Substitutions in a minibinder against a putative F420-dependent enzyme

The target is a putative F420-dependent enzyme from the Terrabacteria group.

Target sequence: MHHQAPLTETEMTFVRHQRVARLATSDAQGTPHAIPVCYAFDGQRFYTPLDEKPKSVSPTRLQRVRNIQARPEVALLIDQYEDDWSHLGYVQVHCHAELIDPGHEAHAHALKLLRVRYVQYRAMLLEQQPVIMLTPTRISAWGPALNNQSKGE

Starting binder sequence: NELTAEELFREFWAAIKYWLSDDDDDGPPSKEEVLERLRIIIKRNHRDGFINDEEFRKLMERLAREAAQ

Here is the predicted structure of the unmutated complex.
């Protein structure tokens, strides 16, 4: 199923139940880059923090940051795998990515949402780091896991 | 999350040590750095509603015991 944003109710329920997503970005030459990320969703946008240690690397040196600055069109893939394939499903969210700084009005909102879902973030001083804000544009979804509540084939 | 106060203290301690560490510098943060950051984090979590008054009291008592060592 392919459609324009927003996510459907079934898709929102699915993405809220998962714990890890894959964030796909590309560099200026189109070379793909994908990493696992923690995320939060507020019904309109996704948020994922730059949770690299502040002393180890500057946020602007991260490959995903450079990629987003060069090419803000990204994808967020959220999936469920079980050996019982009647429980498979995924939601792929095409997004416009923005790096939001601590002064941005959505920054505190994003950190609160992330800290609800991940206790580890409650002990990290993320207030001085950017957050990646992901605005959905297009959704691709598939699988029995998305159809569990309705009669289907 | 059903973490006890002791488990939450240990989670916060471990996360702060990880977050403040620098692989290219002097290694792990000092006990004093961790304790100062932990005080800030406990107060923030209480203010933000992630821990209640009883959890806050237990965590602050646990912090004081660690500082006294």
């Amino acid at each position: 199923m392919h459609h324009q944003a927003p996510l459907t109710e079934t898709e929102m329920t699915f993405v809220r139940h998962q714990r890890v997503a894959r964030l796909a970005t590309s560099d200026a030459q189109g070379t793909p880059h994908a990493i696992p990320v923690c995320y939060a969703f507020d019904g309109q946008r996704f948020y994922t923090p730059l949770d690299e240690k502040p002393k180890s690397v500057s946020p602007t040196r991260l490959q995903r940051v450079r990629n987003i600055q060069a090419r803000p069109e990204v994808a967020l893939l959220i999936d469920q795998y079980e050996d019982d394939w009647s429980h498979l499903g995924y939601v792929q969210v095409h997004c416009h990515a923005e790096l939001i700084d601590p002064g941005h009005e959505a920054h505190a909102h994003a950190l609160k949402l992330l800290r609800v879902r991940y206790v580890q973030y409650r002990a990290m001083l993320l207030e001085q780091q950017p957050v990646i804000m992901l605005t959905p544009t297009r959704i691709s979804a598939w699988g029995p896991a998305l159809n569990n509540q309705s009669k289907g084939e | 999350n059903e973490l006890t106060a002791e488990e939450l203290f240990r989670e916060f301690w471990a996360a702060i040590k990880y977050w403040l560490s620098d692989d290219d510098d002097d290694g792990p943060p000092s006990k004093e750095e961790v304790l100062e950051r932990l005080r800030i984090i406990i107060k923030r979590n209480h203010r933000d509603g992630f821990i209640n008054d009883e959890e806050f009291r237990k965590l602050m008592e646990r912090l004081a015991r660690e500082a006294a060592q």

All structures and changes in binding described here are computed predictions for each variant rather than measurements.

Trial 1 makes the substitution R44K in helix 2 of the binder, where arginine lies against target E127 and forms a salt bridge with it, close to the like charge of target R115. Predicted affinity is higher, and the variant becomes the working design. Lysine keeps the salt bridge and remains near R115, but no longer rests against E127. Its smaller charged group may be easier to accommodate beside a target arginine.

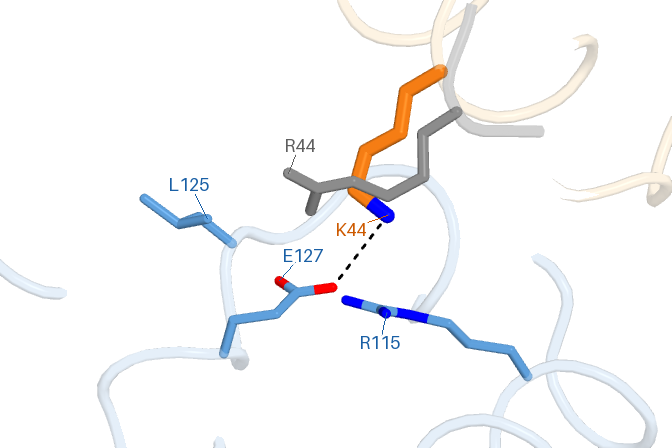
R44K near target R115, L125 and E127, with the old side chain in gray, the new one in orange and target residues in blue. The close-ups each come from a single predicted structure, whose polar contacts are dashed; the text counts only contacts that most of the models share.

Trial 2 tests Y18F+F50H. Binder Y18, in helix 1, contacts target K53 and M124, while the loop residue F50 sits against target R115, V116 and R122. The variant ranks far worse than the working design, and the complex cannot be modelled with confidence. Either the missing tyrosine hydroxyl or the smaller, more polar ring at position 50 could be responsible.

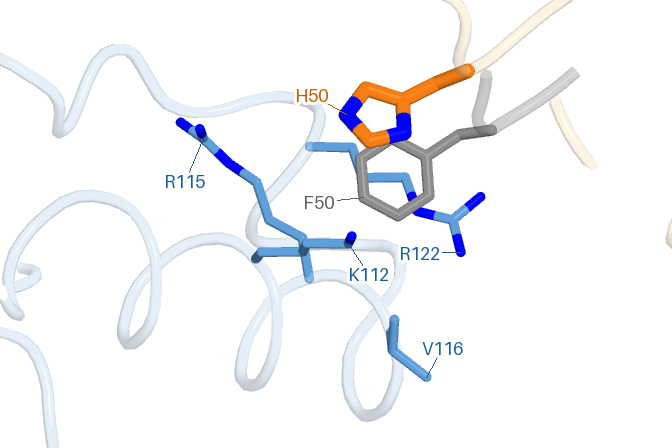
F50H with target K112, R115, V116 and R122.

Trial 3 introduces A15G at a helix 1 alanine that touches target Q120. This is predicted to be deleterious. Glycine only grazes target A123, and binder F12 loses its contact with that residue, although binder L20 gains a backbone hydrogen bond to target K55. The alanine methyl probably provides useful packing, and glycine may also loosen the helix.

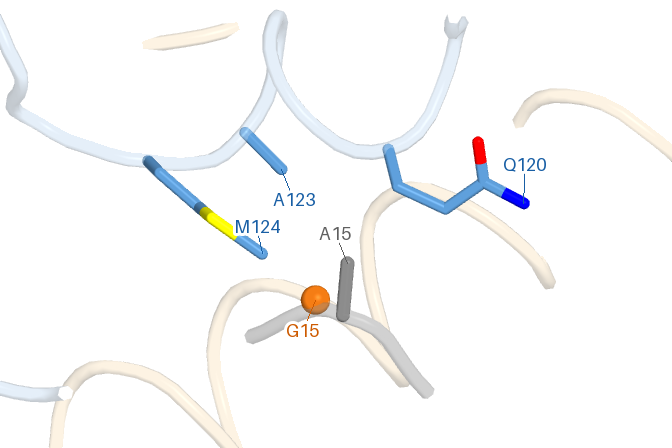
A15G beside target Q120, A123 and M124.

In trial 4, I16M+W19G changes two helix 1 residues. Binder I16 has marginal contact with target A123, whereas W19 lies against target D51, E52, K53, P54, M124 and L126. The variant is expected to be a much weaker binder and has no reliable placement on the target. Removal of the indole, which spans two target loops, is the likelier cause, though the substitutions are not tested separately.

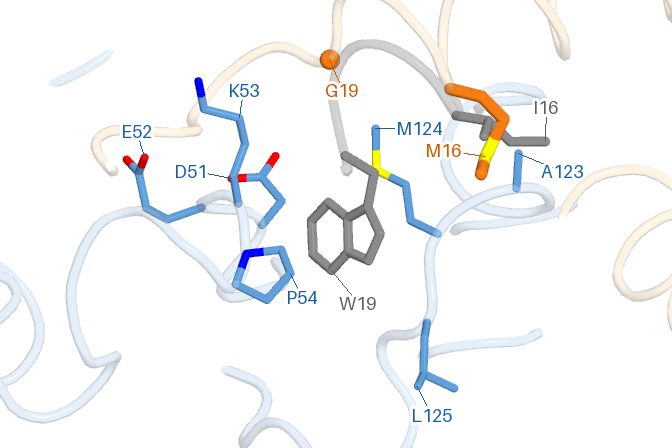
I16M+W19G laid onto the earlier design's pose, with target D51 to P54 and A123 to L125.

Trial 5 combines A15G+K44R, replacing the alanine against target Q120 and the lysine paired with target E127. Predicted affinity is much lower. Arginine keeps the salt bridge and adds hydrogen bonds to the backbone of target R122 and M124, but binder E11 loses target V119, and binder F12 loses R122 and A123. The drop exceeds that for A15G alone, suggesting that arginine carries a cost despite its extra bonds, perhaps by shifting how helix 1 meets the target.

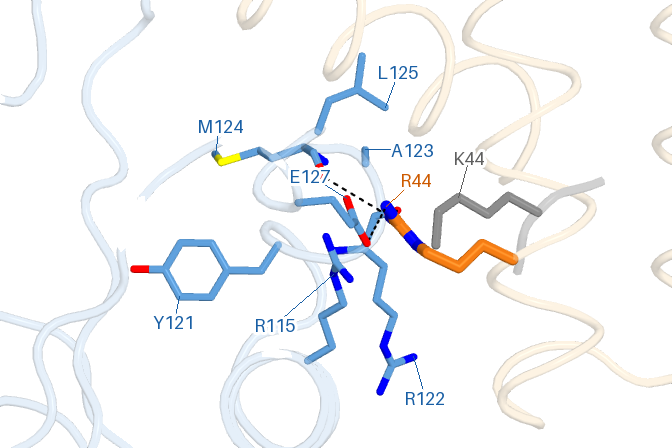
K44R among target R115, Y121 to L125, and E127.

Trial 6, Y18H+F50I, alters the tyrosine touching target K53 and M124 and the phenylalanine touching target R115, V116 and R122. The pair is predicted to be highly damaging, and no dependable bound arrangement emerges. Histidine offers less nonpolar surface than tyrosine, and branched isoleucine lacks a flat ring face, so packing may suffer at either site.

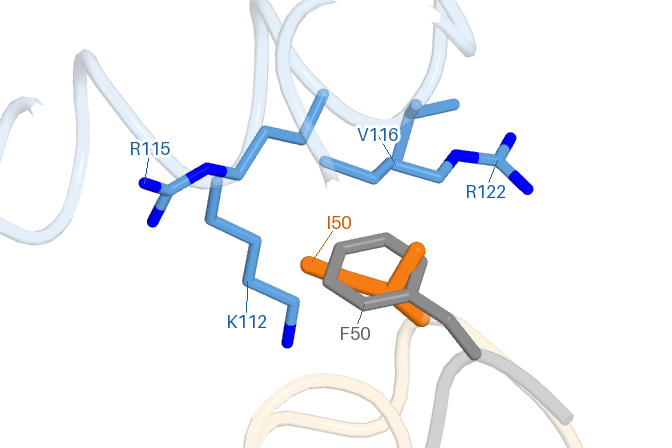
F50I near target K112, R115, V116 and R122.

Trial 7 places F12K in helix 1, where phenylalanine rests on target R122 and A123. The variant ranks far worse, and its position on the target becomes uncertain. Lysine removes the aromatic surface and would bring a positive charge close to R122, both plausible reasons for so large an effect from one substitution.

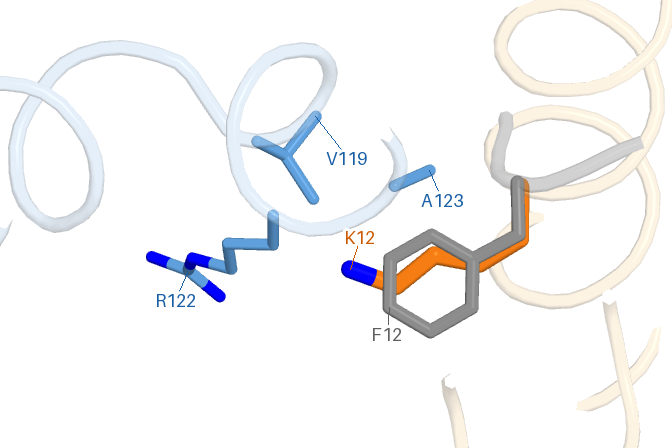
F12K laid onto the earlier design's pose, with target V119, R122 and A123.

Trial 8 applies A15K+F50L to the alanine beside target Q120 and the ring covering target R115, V116 and R122. A weaker binder is expected. Leucine retains the same partners, and lysine reaches target M124 as well as Q120. Elsewhere, binder N45 gains packing against R122, while binder E11 loses target V119. These largely preserved contacts do not readily explain the decline.

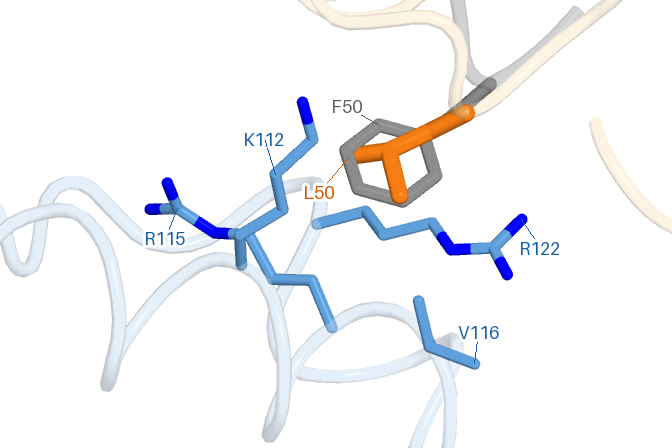
F50L against target K112, R115, V116 and R122.

Trial 9 examines F12I+I41L. Binder F12 and I41 approach target A123 from different helices, and F12 also meets target R122. The combination is predicted to be strongly deleterious, leaving no trustworthy model of the interface. Both replacements are hydrophobic, which suggests that side-chain shape matters around A123 in addition to nonpolar character.

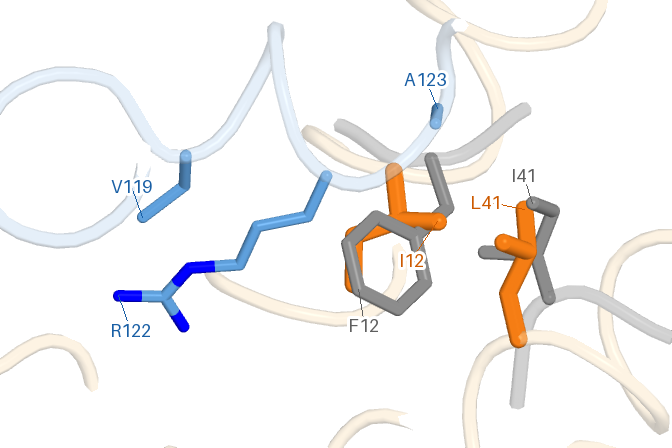
F12I+I41L around target V119, R122 and A123.

Trial 10 makes E6D+G27D, in helix 1 and a loop respectively, where neither original residue has a consistent target contact. The pair is predicted to be beneficial, and both substitutions enter the working design. Binder D6 still has no steady partner, but D27 forms a salt bridge and a backbone hydrogen bond with target K55. Backbone hydrogen bonds also appear from binder L20 to K55 and from binder D22 to target K53, while binder S21 loses its bond to K53. Adding negative charge beside this lysine-bearing loop is a plausible explanation, although a contribution from E6D cannot be excluded.

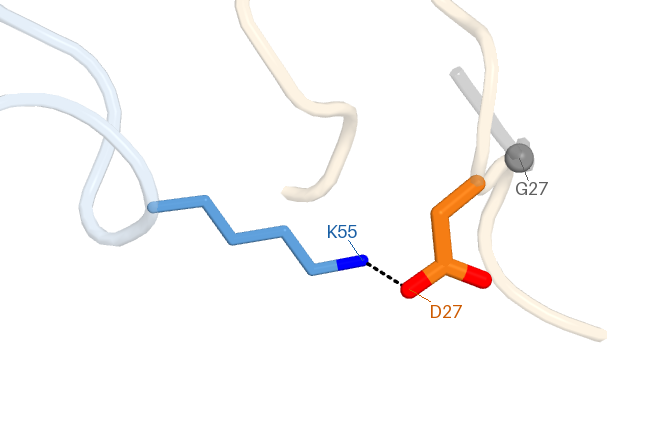
G27D with target K55.

In trial 11, L3F+I41V changes a leucine near the binder's amino terminus that skims target V119, together with the isoleucine on target A123. The variant ranks better and becomes the working design. F3 now makes fuller contact with V119, and V41 maintains the contact with A123. The larger ring may cover the target valine more effectively, but the gain cannot be assigned to either substitution alone.

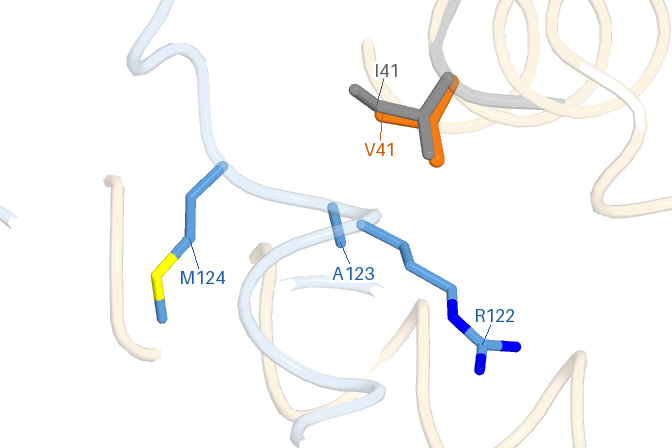
I41V beside target R122, A123 and M124.

Trial 12 tests A15S+F50T, again involving the alanine at target Q120 and the phenylalanine at target R115, V116 and R122. Predicted affinity is far lower. Serine still meets Q120, whereas threonine retains only R122. A short polar side chain probably cannot cover V116 and the aliphatic portion of R115, though serine may add a cost of its own.

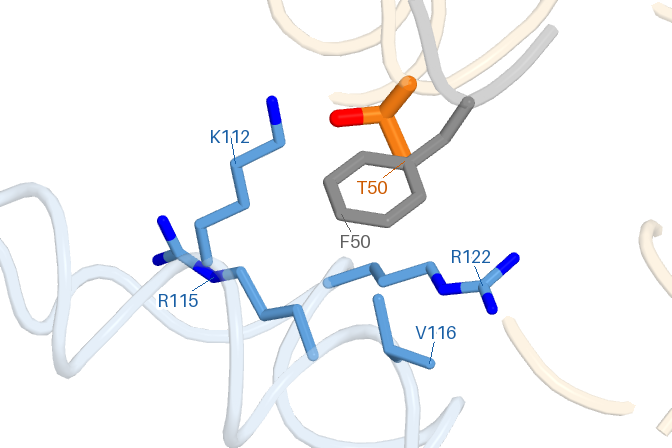
F50T with target K112, R115, V116 and R122.

Trial 13 introduces E11P+F12W at neighbouring helix 1 positions, the first touching target V119 and the second target R122 and A123. The variant is expected to be a weaker binder. Tryptophan preserves the phenylalanine's contacts and hydrogen bonds to the V119 backbone, while proline only brushes V119 and target Q120. Binder L8, I16 and Y18 also gain contacts. Proline lacks the amide hydrogen needed for regular helical bonding, which may outweigh these additions, but the larger ring could also be at fault.

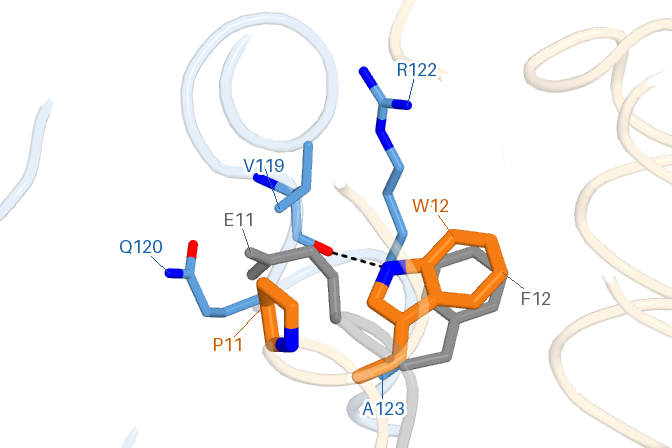
E11P+F12W near target V119, Q120, R122 and A123.

Trial 14, I16F+F50Q, replaces an isoleucine at the edge of target A123 and the ring lying on target R115, V116 and R122. It ranks much worse, with a binding geometry too uncertain to interpret. Glutamine may be a poor substitute for the nonpolar ring, and added bulk at binder position 16 may crowd its surroundings.

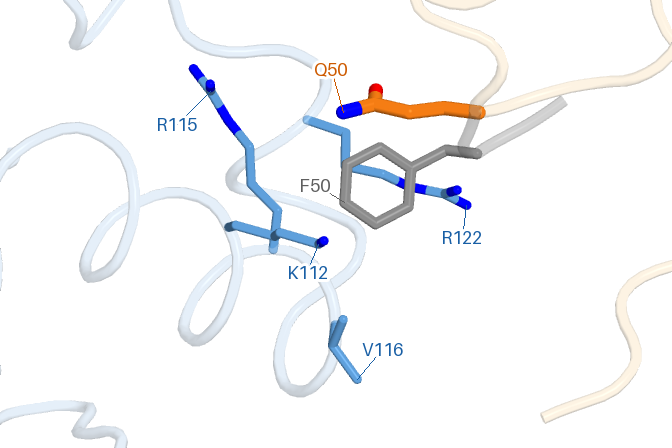
F50Q near target K112, R115, V116 and R122.

Trial 15 makes V41G at the helix 2 valine that contacts target A123. The substitution is predicted to be severely damaging. Glycine has no stable target contact, and the changes extend to helix 1: binder Y18 loses target M124, and binder W19 loses target D51 and E52, even as binder E11, F12 and I16 gain contacts. The valine therefore appears to help seat the binder as a whole, through packing, helix stability or both.

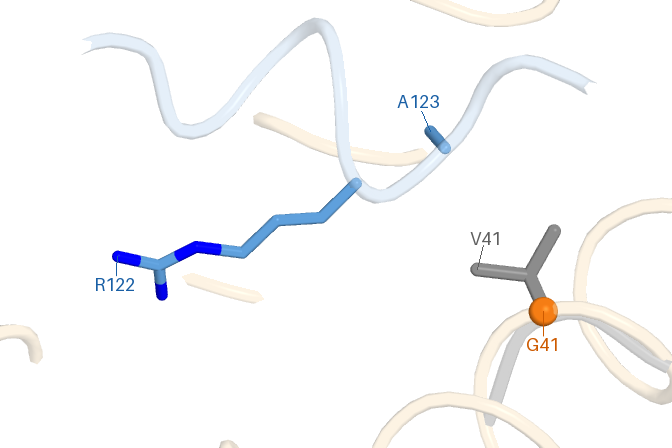
V41G with target R122 and A123.

Trial 16 pairs L20F+K44R. Binder L20 makes a backbone hydrogen bond to target K55, and K44 has the salt bridge to target E127. Predicted affinity is sharply lower. Phenylalanine lacks the hydrogen bond and makes only glancing contact with K55 and target L125. Arginine keeps the salt bridge and again bonds to the backbone of target R122 and M124. As in trial 5, those extra bonds accompany a poorer result, although here the weakened hold on K55 may contribute.

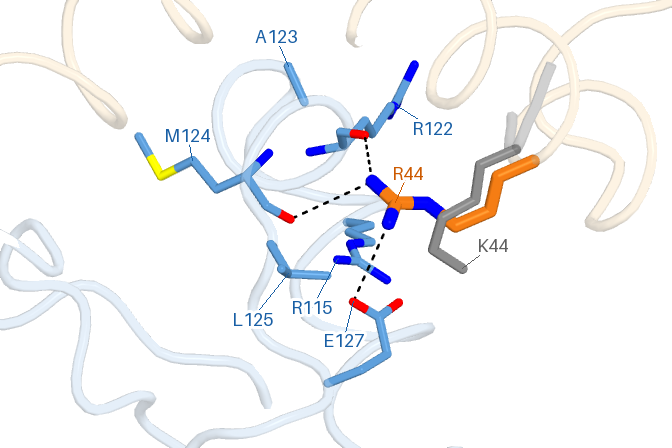
K44R beside target R115, R122 to L125, and E127.

Trial 17 applies L8Y+L20F to a helix 1 leucine that lightly touches target V119 and the leucine whose backbone hydrogen bond reaches target K55. The variant ranks far worse. Y8 settles against V119, but F20 again lacks the bond to K55, and binder W19 again picks up target L125. The shared pattern with trial 16 suggests that a ring at position 20 disturbs this end of helix 1, although L20F is not tested alone.

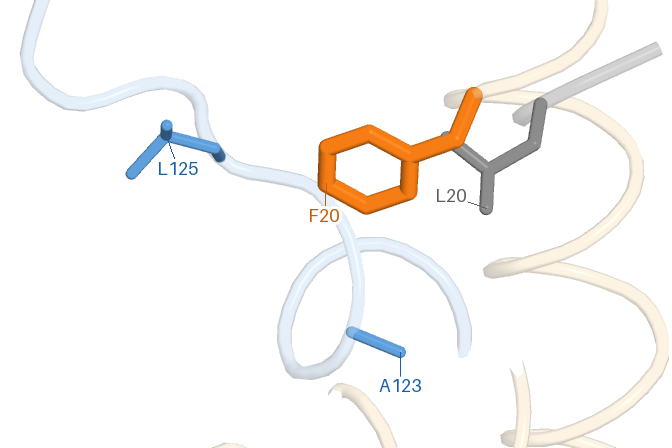
L20F near target A123 and L125.

Trial 18 tests W19Y+F50Q, changing the tryptophan between target D51 to P54 and target M124 and L126, and the phenylalanine on target R115, V116 and R122. The pair is predicted to be deleterious. Tyrosine keeps K53, P54 and M124 and hydrogen bonds to the backbone of target L125, but gives up D51, E52 and L126. Glutamine engages only R122, through packing and a backbone hydrogen bond. Reduced coverage at either site could explain the result. The decline is milder than in trials 4 and 14, suggesting that tyrosine partly replaces the indole and that F50Q alone may not account for trial 14.

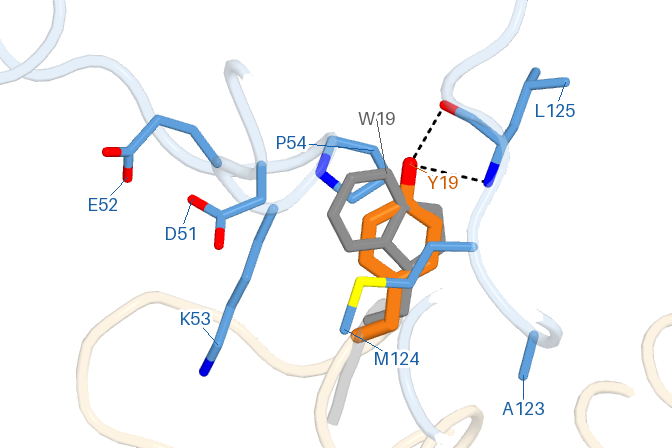
W19Y with target D51 to P54 and A123 to L125.

The best design overall is the working design from trial 11. It carries L3F+E6D+G27D+I41V+R44K, ranks far better than the starting binder and has a confidently predicted interface.

Final binder sequence: NEFTADELFREFWAAIKYWLSDDDDDDPPSKEEVLERLRIVIKKNHRDGFINDEEFRKLMERLAREAAQ

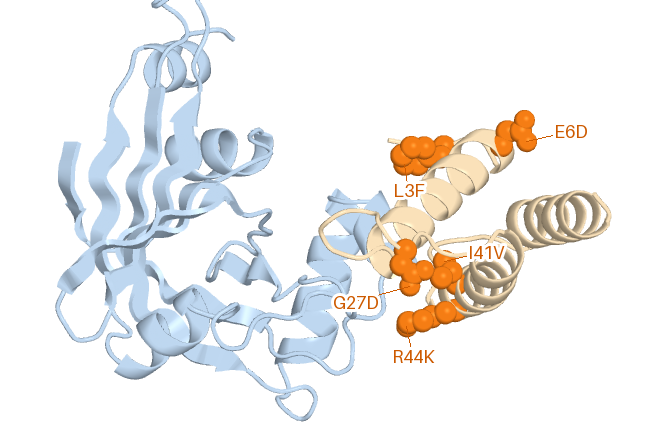
The whole final complex, with the target in pale blue, the binder in pale orange and side chains that differ from the start as orange spheres.

The predictions favor a binder that lays aromatic side chains along the target surface from R115 to L126 and reaches across to the target's D51 to P54 loop. Binder F12 rests on target R122 and A123, binder F50 covers target R115, V116 and R122, and binder Y18 and W19 bridge target K53 and M124. Small nonpolar side chains complete the fit, with binder A15 against target Q120 and binder V41 against target A123. Single substitutions support the importance of positions 12, 15 and 41, whereas the evidence for 18, 19 and 50 comes from pairs.

Around this core, the predictions favor lysine over arginine at binder position 44, opposite target E127. Less directly, they support leucine at 20, phenylalanine at 3 beside target V119, and aspartate at 27, although its contact with target K55 is not a steady feature of the final model. They disfavor glycine at helical contact positions, lysine at 12, and the tested combinations containing proline at 11, phenylalanine at 20 or a smaller residue at 50. Additional hydrogen bonds do not by themselves signal higher predicted affinity, so preserving the existing packing is the better guide.